The target was the regulatory protein RecX.

Target sequence: MKEELKEDFITFLSRAQRYCSLNEKCEDDVRKKLKEWKSNPVLFDDILSDLKKEKYIDEERYTQAFARDKFRFSKWGKIKIVYALKGKNISEEHIQSGLNTIDQKAYFDFIEKEIKAKLASVKGKNDFEKKGKTLRYMAGKGFEANLCQKFLDKKV

Starting binder sequence: GVEMDEEDLEDFRDYLDENQDFVESFRAELAELRASGASEAAIREKIDEFRAFIQRFLPARDRVKAARQQ

The predicted pose of the binder on its target:
């Protein structure tokens, strides 16, 4: 490896380590930053390999935090969480691991609470129309239609 | 404490942008609580939720500080 490439590797590795220390990052995040910083693409795989080896990035850790935080703070359903993680090039195995960290009781309790609140507030000519509007609302937040329908069938 | 440089601020803005729906919801809910005369405890609870959200980013600042000194 030329001396210039060795110096660039050290420089951009150090910069990437700092970037990963701010908050959790996935591999896709780091690749985009390396391109933005105009790091030589020859170095990308070596930089990422070192970051993974030293645990600056960990796709399972990232995905678990992402899934929990998006449900906790943004009130996203799992469908929306999966869509976002696929856009970050996260593997199917890591996506499933992240979804499994969402507390199932808390997830179902939120769906039930949100459906009741939305049914009480939507305008509609009959129960069928109000339920339809509620389902579209929940789908927009990323909640599974079949699951939401089950809660609607329990409550009228 | 620790001074944020340009890259730290850019990353913080990216964090807020990625969570824009929560940030907007917090602003609207807090405004409604204040307008309706909600209790101080209810307002504090909402603010504590926002602090917990910010703290997902803030603990990383100590790691940035340590990394920059090496």
């Amino acid at each position: 490896m030329k001396e210039e490439l060795k110096e660039d590797f050290i420089t951009f590795l150090s910069r990437a380590q700092r970037y990963c220390s701010l908050n959790e990052k996935c591999e896709d995040d780091v690749r985009k930053k390396l391109k933005e910083w105009k790091s030589n693409p020859v170095l990308f795989d070596d930089i990422l390999s070192d970051l993974k080896k030293e645990k600056y990035i960990d796709e399972e850790r990232y995905t678990q935090a992402f899934a929990r935080d998006k449900f906790r703070f943004s009130k996203w359903g799992k469908i929306k969480i999966v869509y976002a993680l696929k856009g970050k090039n996260i593997s199917e195995e890591h996506i499933q691991s992240g979804l499994n960290t969402i507390d199932q009781k808390a997830y179902f309790d939120f769906i039930e609470k949100e459906i009741k609140a939305k049914l009480a507030s939507v305008k509609g000519k009959n129960d069928f129309e109000k339920k339809g509007k509620t389902l579209r609302y929940m789908a927009g937040k990323g909640f599974e239609a079949n699951l939401c329908q089950k809660f609607l069938d329990k409550k009228v | 404490g620790v001074e944020m440089d340009e890259e730290d601020l850019e990353d913080f803005r990216d964090y807020l942008d990625e969570n824009q729906d929560f940030v907007e919801s917090f602003r609207a809910e807090l405004a409604e609580l204040r307008a309706s005369g909600a209790s101080e405890a209810a307002i504090r609870e909402k603010i504590d939720e926002f602090r917990a959200f910010i703290q997902r980013f803030l603990p990383a600042r100590d790691r940035v500080k340590a990394a920059r000194q090496q």

All structures described here, and every gain, loss or tie, were computed rather than measured.

The first variant was F57L, in the binder's second helix, where Phe57 lay against Leu22 and Asn23 of a target loop. Carrying this mutation, the binder was predicted to bind worse than the starting design. Leu57 kept target Leu22 but not Asn23, which binder Tyr15 picked up, and binder Asp11 lost its salt bridge to target Lys25. Leucine probably covered this loop less fully than the flat ring had.

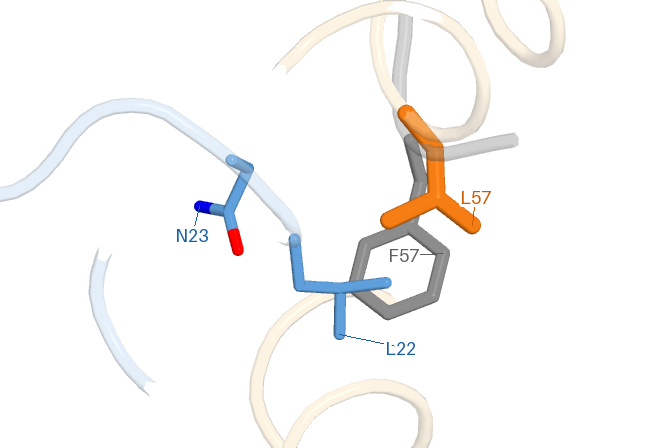
F57L beside target Leu22 and Asn23, with the old side chain in gray, the new one in orange and target residues in blue. Only one of the repeated predictions is pictured each time, with dashes for its possible hydrogen bonds; some don't hold up in repeat predictions, and the text doesn't count them.

F57Y added a hydroxyl to the same ring over target Leu22 and Asn23. In the predictions, the binder bearing it fell far short of the starting design, and it could not be placed reliably on RecX. The site may have had neither room nor a partner for a hydroxyl. Taken with leucine, this suggested a rather exact preference for phenylalanine.

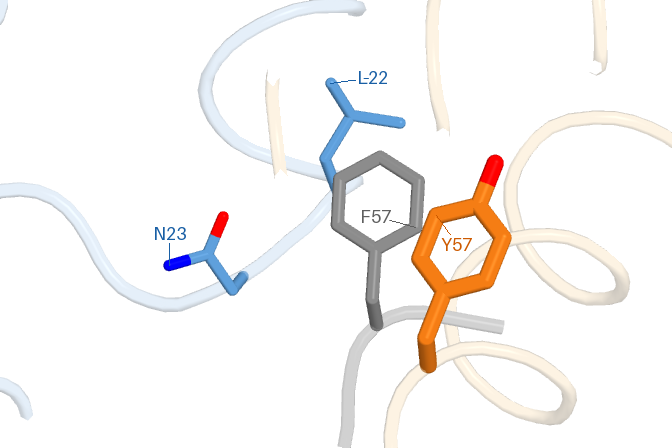
F57Y with target Leu22 and Asn23.

E7Q removed the charge from binder Glu7, a first-helix residue that formed a salt bridge with target Arg15. The mutation seemed to hurt predicted binding. Gln7 only grazed target Arg18, and binder Glu10, Asp11 and Glu18 lost their bridges to target Lys33, Lys25 and Lys88, respectively. The charge pair at position 7 may have helped hold the whole helix in register.

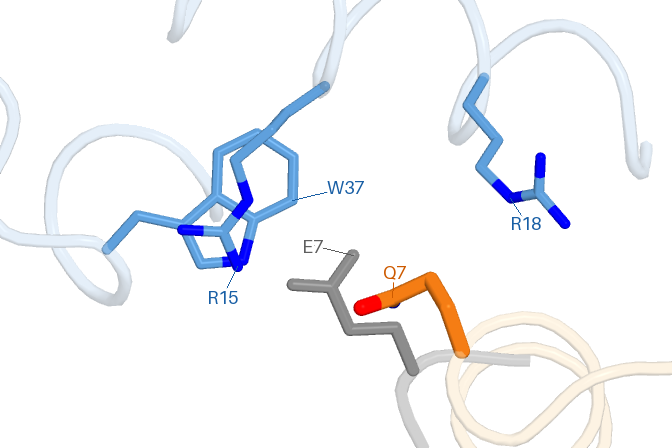
E7Q with target Arg15, Arg18 and Trp37.

D48E and Q55E came together in the binder's second helix, where neither Asp48 nor Gln55 touched the target consistently. The pair was predicted to strengthen binding, and the variant became the working design. Neither glutamate found a lasting partner, so the contacts did not explain the gain. Extra negative charge may have suited the basic face of RecX, or the helix may have been steadier, but neither mutation could be credited alone.

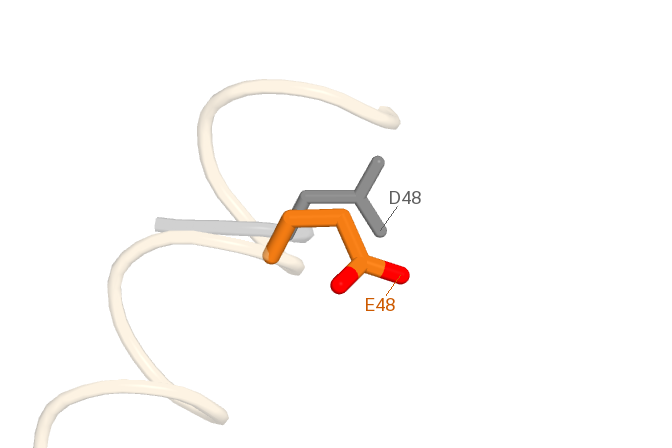
D48E, with no target residue near enough to be drawn.

E7D shortened the binder acid that paired with target Arg15. This variant's affinity was estimated to be higher than that of the working design, and it was carried forward. Asp7 kept the salt bridge, while binder Arg68 came away from target Glu54. Since glutamine had fared worse here, the charge appeared to matter, and a shorter side chain perhaps delivered it with less flexibility to lose on binding.

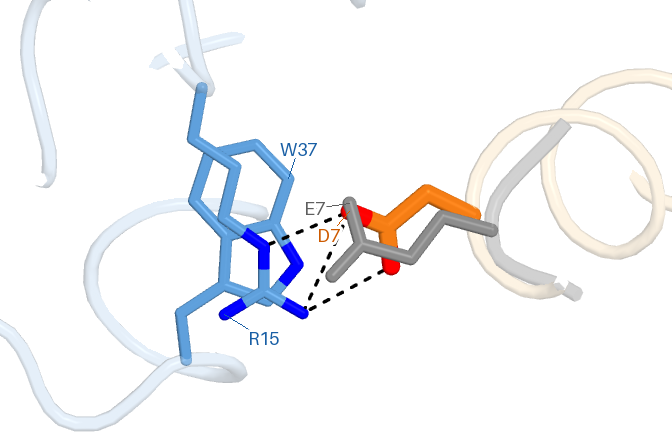
E7D with target Arg15 and Trp37.

The next variant combined D21G and L58V. Binder Asp21 hydrogen-bonded to target Ser74 and Trp76, while Leu58, in a binder loop, brushed target Ser21 and Leu22. The change was computed to reduce affinity sharply, and no dependable arrangement of the complex emerged. Glycine could not supply side-chain hydrogen bonds and may have loosened the first helix, although the branched valine could also have contributed.

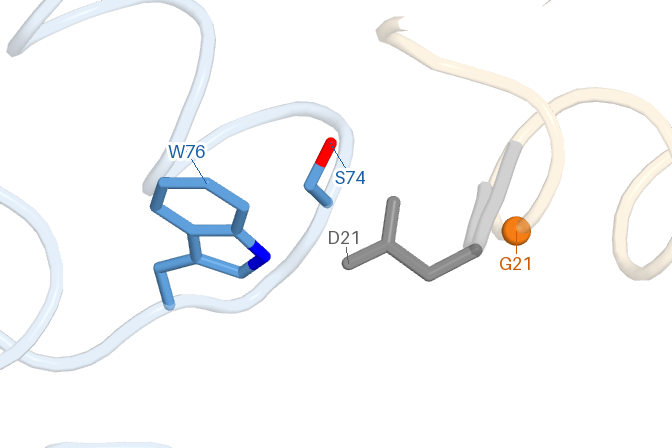
D21G with target Ser74 and Trp76.

E18V was paired with V64Y. Binder Glu18 made a backbone hydrogen bond with target Lys70 and a salt bridge with target Lys88, whereas Val64, in the binder's third helix, had no regular partner. With these mutations the binder was predicted to bind far worse than the working design, and its position became uncertain. Trading a paired acid for a poorer helix former was one plausible cause, and the bulk of the tyrosine was another.

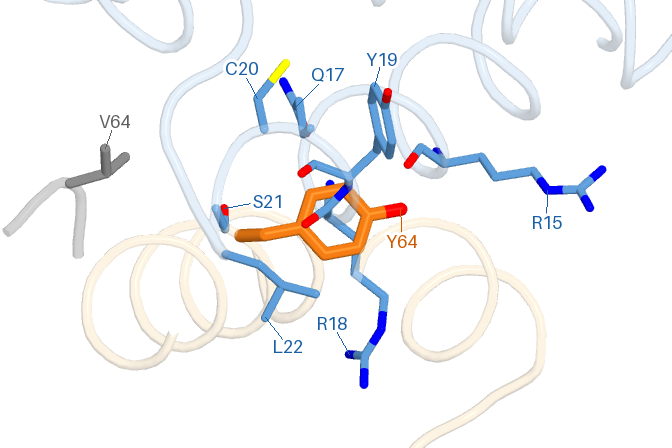
V64Y, with the variant laid onto the earlier design's pose, near target Arg15 and Gln17 through Leu22.

D21E lengthened the binder acid bonded to target Ser74 and Trp76, and E49Q neutralized a second-helix residue that skimmed target Arg72, Phe73 and Lys75. The binder bearing both underperformed the working design in the predictions. Glu21 kept the bond to target Trp76 and reached Lys80 for a salt bridge but let go of Ser74, while Gln49 only grazed Phe73. The shorter acid may have fitted better, or the charge at position 49 may have been missed. A new salt bridge was evidently no guarantee of improvement.

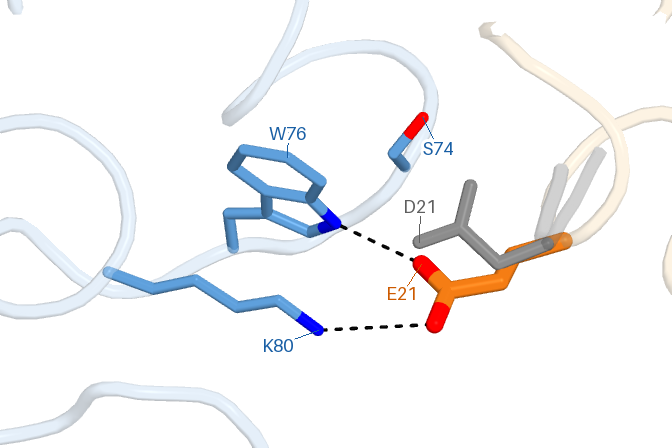
D21E with target Ser74, Trp76 and Lys80.

N19F replaced binder Asn19, which hydrogen-bonded to target Lys70 from the first helix. This seemed to hurt predicted binding badly, leaving no trustworthy model of the complex. A large nonpolar ring could not reproduce an amide's hydrogen bonding and probably crowded a polar spot.

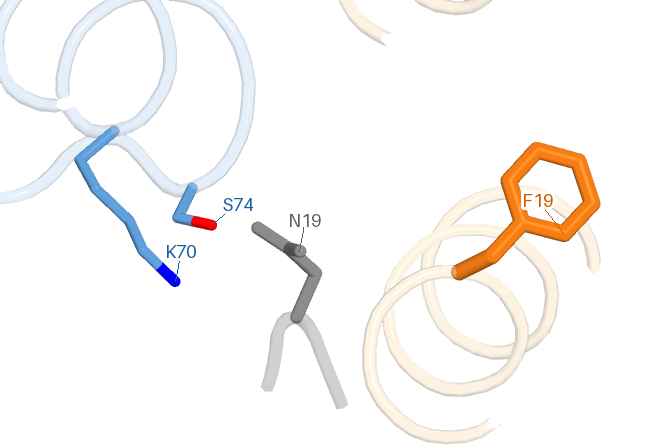
N19F, with the variant laid onto the earlier design's pose, beside target Lys70 and Ser74.

A60M enlarged a binder loop residue that had rested on target Leu22 and Asn23 at the start but had no persistent contact in the working design. It was predicted to weaken binding greatly. The binder found no convincing placement, so there were no new contacts to inspect, but the long methionine may have needed more room than the neighboring target loop allowed.

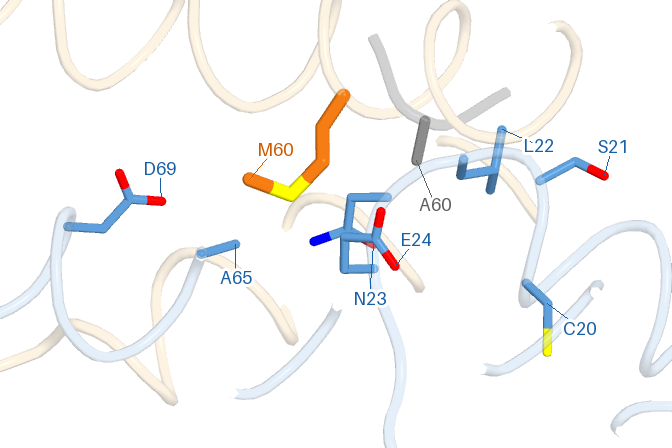
A60M with target Cys20 through Glu24, Ala65 and Asp69.

E3W and A60V changed that same alanine along with binder Glu3, which lightly touched target Arg18 from the N-terminal loop. The variant's affinity was estimated to be lower than that of the working design. Trp3 made a backbone hydrogen bond with target Arg18, and Val60 settled against target Ser21, Leu22 and Asn23. These added contacts did not explain the loss. Both variants that enlarged Ala60 had fared worse, though here the lost charge at position 3 could equally have been responsible.

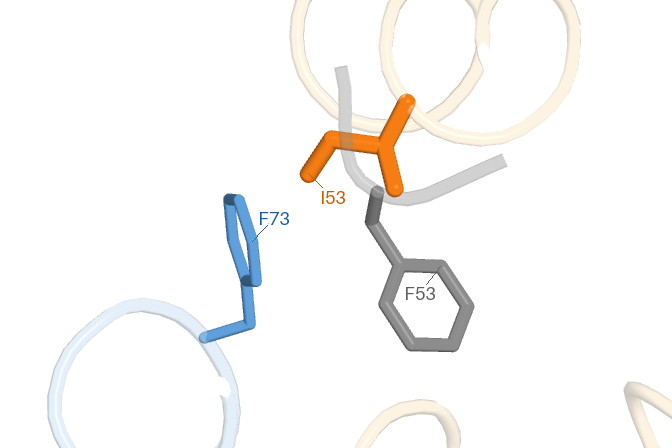
F53I, the mutation described next, with target Phe73.

Before that E3W and A60V variant, and directly after A60M, F53I had been tried on the same working design, replacing a second-helix ring that lay against target Phe73. It was computed to be a strongly affinity-reducing change, with no reliable docking. The branched isoleucine probably could not reproduce the broad contact between aromatic rings.

E3K and D14T came after E3W and A60V, removing binder Glu3, at the edge of target Arg18, and binder Asp14, which bridged to target Lys33. Carrying both, the binder was predicted to bind far worse than the working design, and it shifted on the target. Lys3 had no steady partner, and Thr14 leaned on target Leu22. Binder Asp5 and Asp8 lost their bridges to target Arg18, and Asp7 lost target Arg15. In exchange, binder Asp11, Tyr15 and Glu18 met target Arg18, Asn23 and Tyr19, respectively. Making this acidic stretch less negative probably upset its alignment with the basic surface.

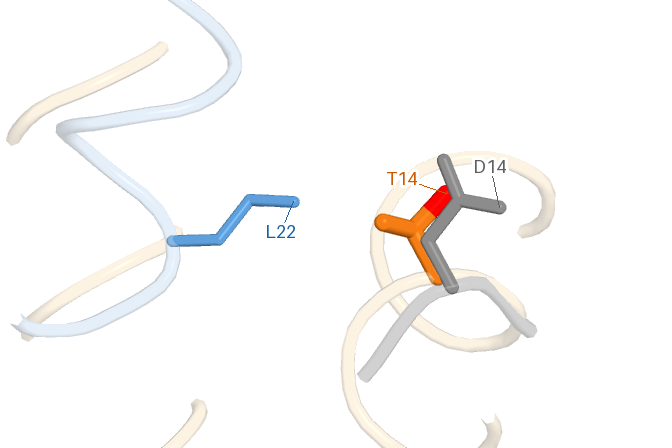
D14T beside target Leu22, with the old binder laid onto the new pose.



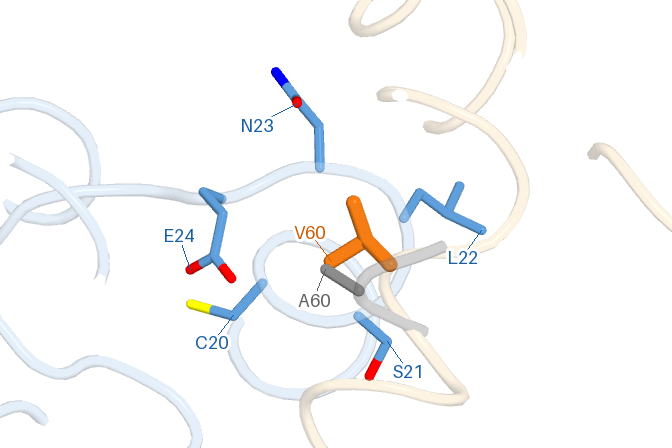
A60V with target Cys20 through Glu24.

E10R came with F22Y. Binder Glu10 bridged to target Lys33 but sat near the like charge of target Glu36, and binder Phe22 rested on target Phe73. The binder bearing both performed like the working design in the predictions and was not kept. Arg10 paired with target Glu36, and Tyr22 covered target Phe73 and Ser74. Binder Leu58 gained a main-chain hydrogen bond with target Leu22, and binder Ala67 and Arg68 met target Lys55 and Glu54. Position 10 may simply have traded one charged partner for another, though opposing effects of the mutations could have cancelled.

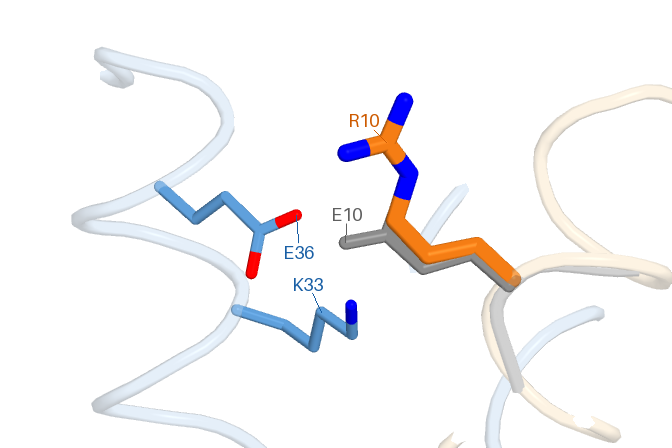
E10R with target Lys33 and Glu36.

D11E and Y15F were both conservative first-helix mutations. Binder Asp11 nestled against target Tyr19 and Leu22 while bridging to Lys25, and binder Tyr15 just reached target Asn23. Together they seemed to do great harm to predicted binding. Glu11 kept its packing but switched to target Lys33, Phe15 still only brushed Asn23, and binder Asp8 came off target Leu22. The longer acid may have overshot Lys25, although the missing hydroxyl could not be ruled out.

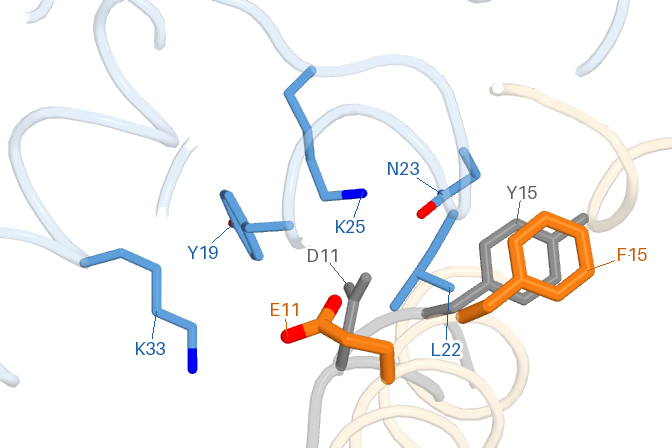
D11E and Y15F with target Tyr19, Leu22, Asn23, Lys25 and Lys33.

F22Y appeared again, now with M4F. Binder Met4, in the N-terminal loop, had no lasting contact, while Phe22 lay on target Phe73. The pair was predicted to strengthen binding and became the working design. Phe4 lightly touched target Arg18, and Tyr22 stayed on Phe73. Such small differences explained little. The earlier tie involving F22Y could not single out Phe4 as the cause, because that variant had also carried E10R.

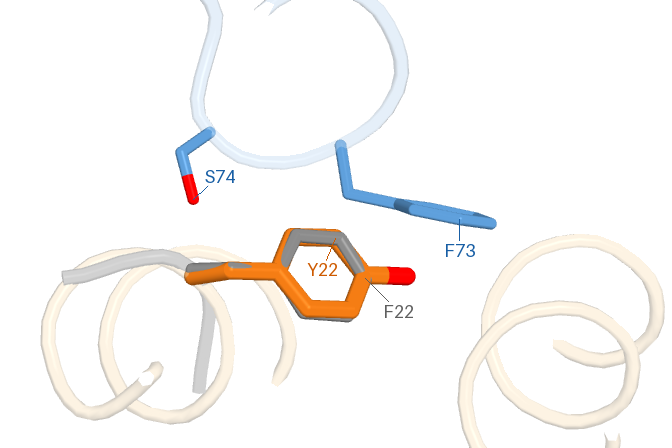
F22Y with target Phe73 and Ser74.

R56F and L58F put rings on either side of binder Phe57. Binder Arg56 lay against target Asp69 and Phe73, forming a salt bridge with Asp69 despite the nearby target Arg68, and binder Leu58 grazed target Leu22. The variant's affinity was estimated to be far lower than that of the working design, and the complex was poorly defined. Losing the bridge may have outweighed any relief from repulsion, or the added rings may not have fitted.

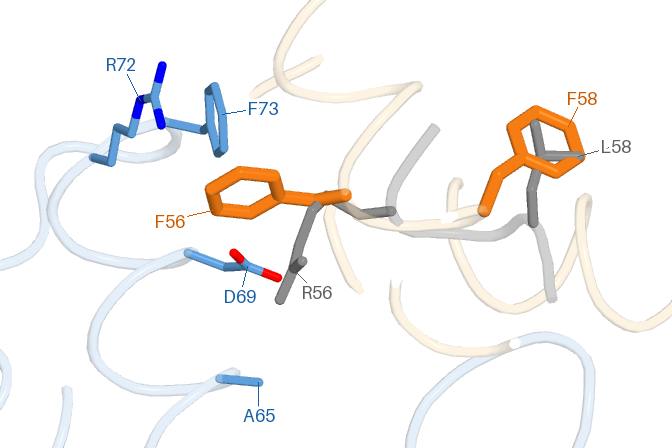
R56F and L58F with target Ala65, Asp69, Arg72 and Phe73.

The best design overall carried M4F, E7D, F22Y, D48E and Q55E. It was predicted to bind far better than the starting design, with a confidently modelled interface.

Final binder sequence: GVEFDEDDLEDFRDYLDENQDYVESFRAELAELRASGASEAAIREKIEEFRAFIERFLPARDRVKAARQQ

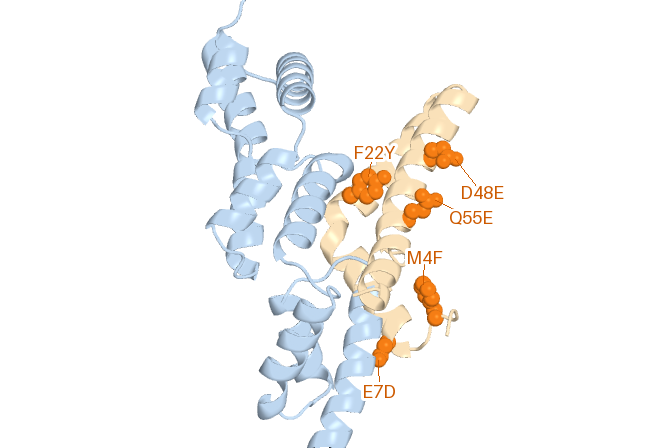
The whole final complex, with the target in pale blue, the binder in pale orange and side chains that differ from the start as orange spheres.

The predictions favored an acidic binder face laid along the basic residues of RecX. Binder Asp5 and Asp8 paired with target Arg18, Asp7 with Arg15, Glu10 and Asp14 with Lys33, Asp11 with Lys25, and Glu18 with Lys88. Length seemed to matter as well as charge: aspartate was preferred at position 7, and possibly at 11 and 21, where glutamate was tried only alongside other mutations. Small polar side chains suited the adjoining patch, with binder Asn19 bonding to target Lys70 and Asp21 to target Ser74 and Trp76.

They also favored aromatic packing, with binder Tyr22 and Phe53 on target Phe73 and an unsubstituted Phe57 on target Leu22 and Asn23. Binder Arg56 and Arg63 supplied positive charge opposite target Asp69 and Glu24. The changes to avoid, on these predictions, were stripping acids from the N-terminal region (position 10 perhaps excepted), replacing the phenylalanines at 53 and 57, putting a bulky nonpolar residue at 19, and enlarging Ala60. The predicted gains came from a shorter acid and from conservative or peripheral mutations that left the central contacts in place.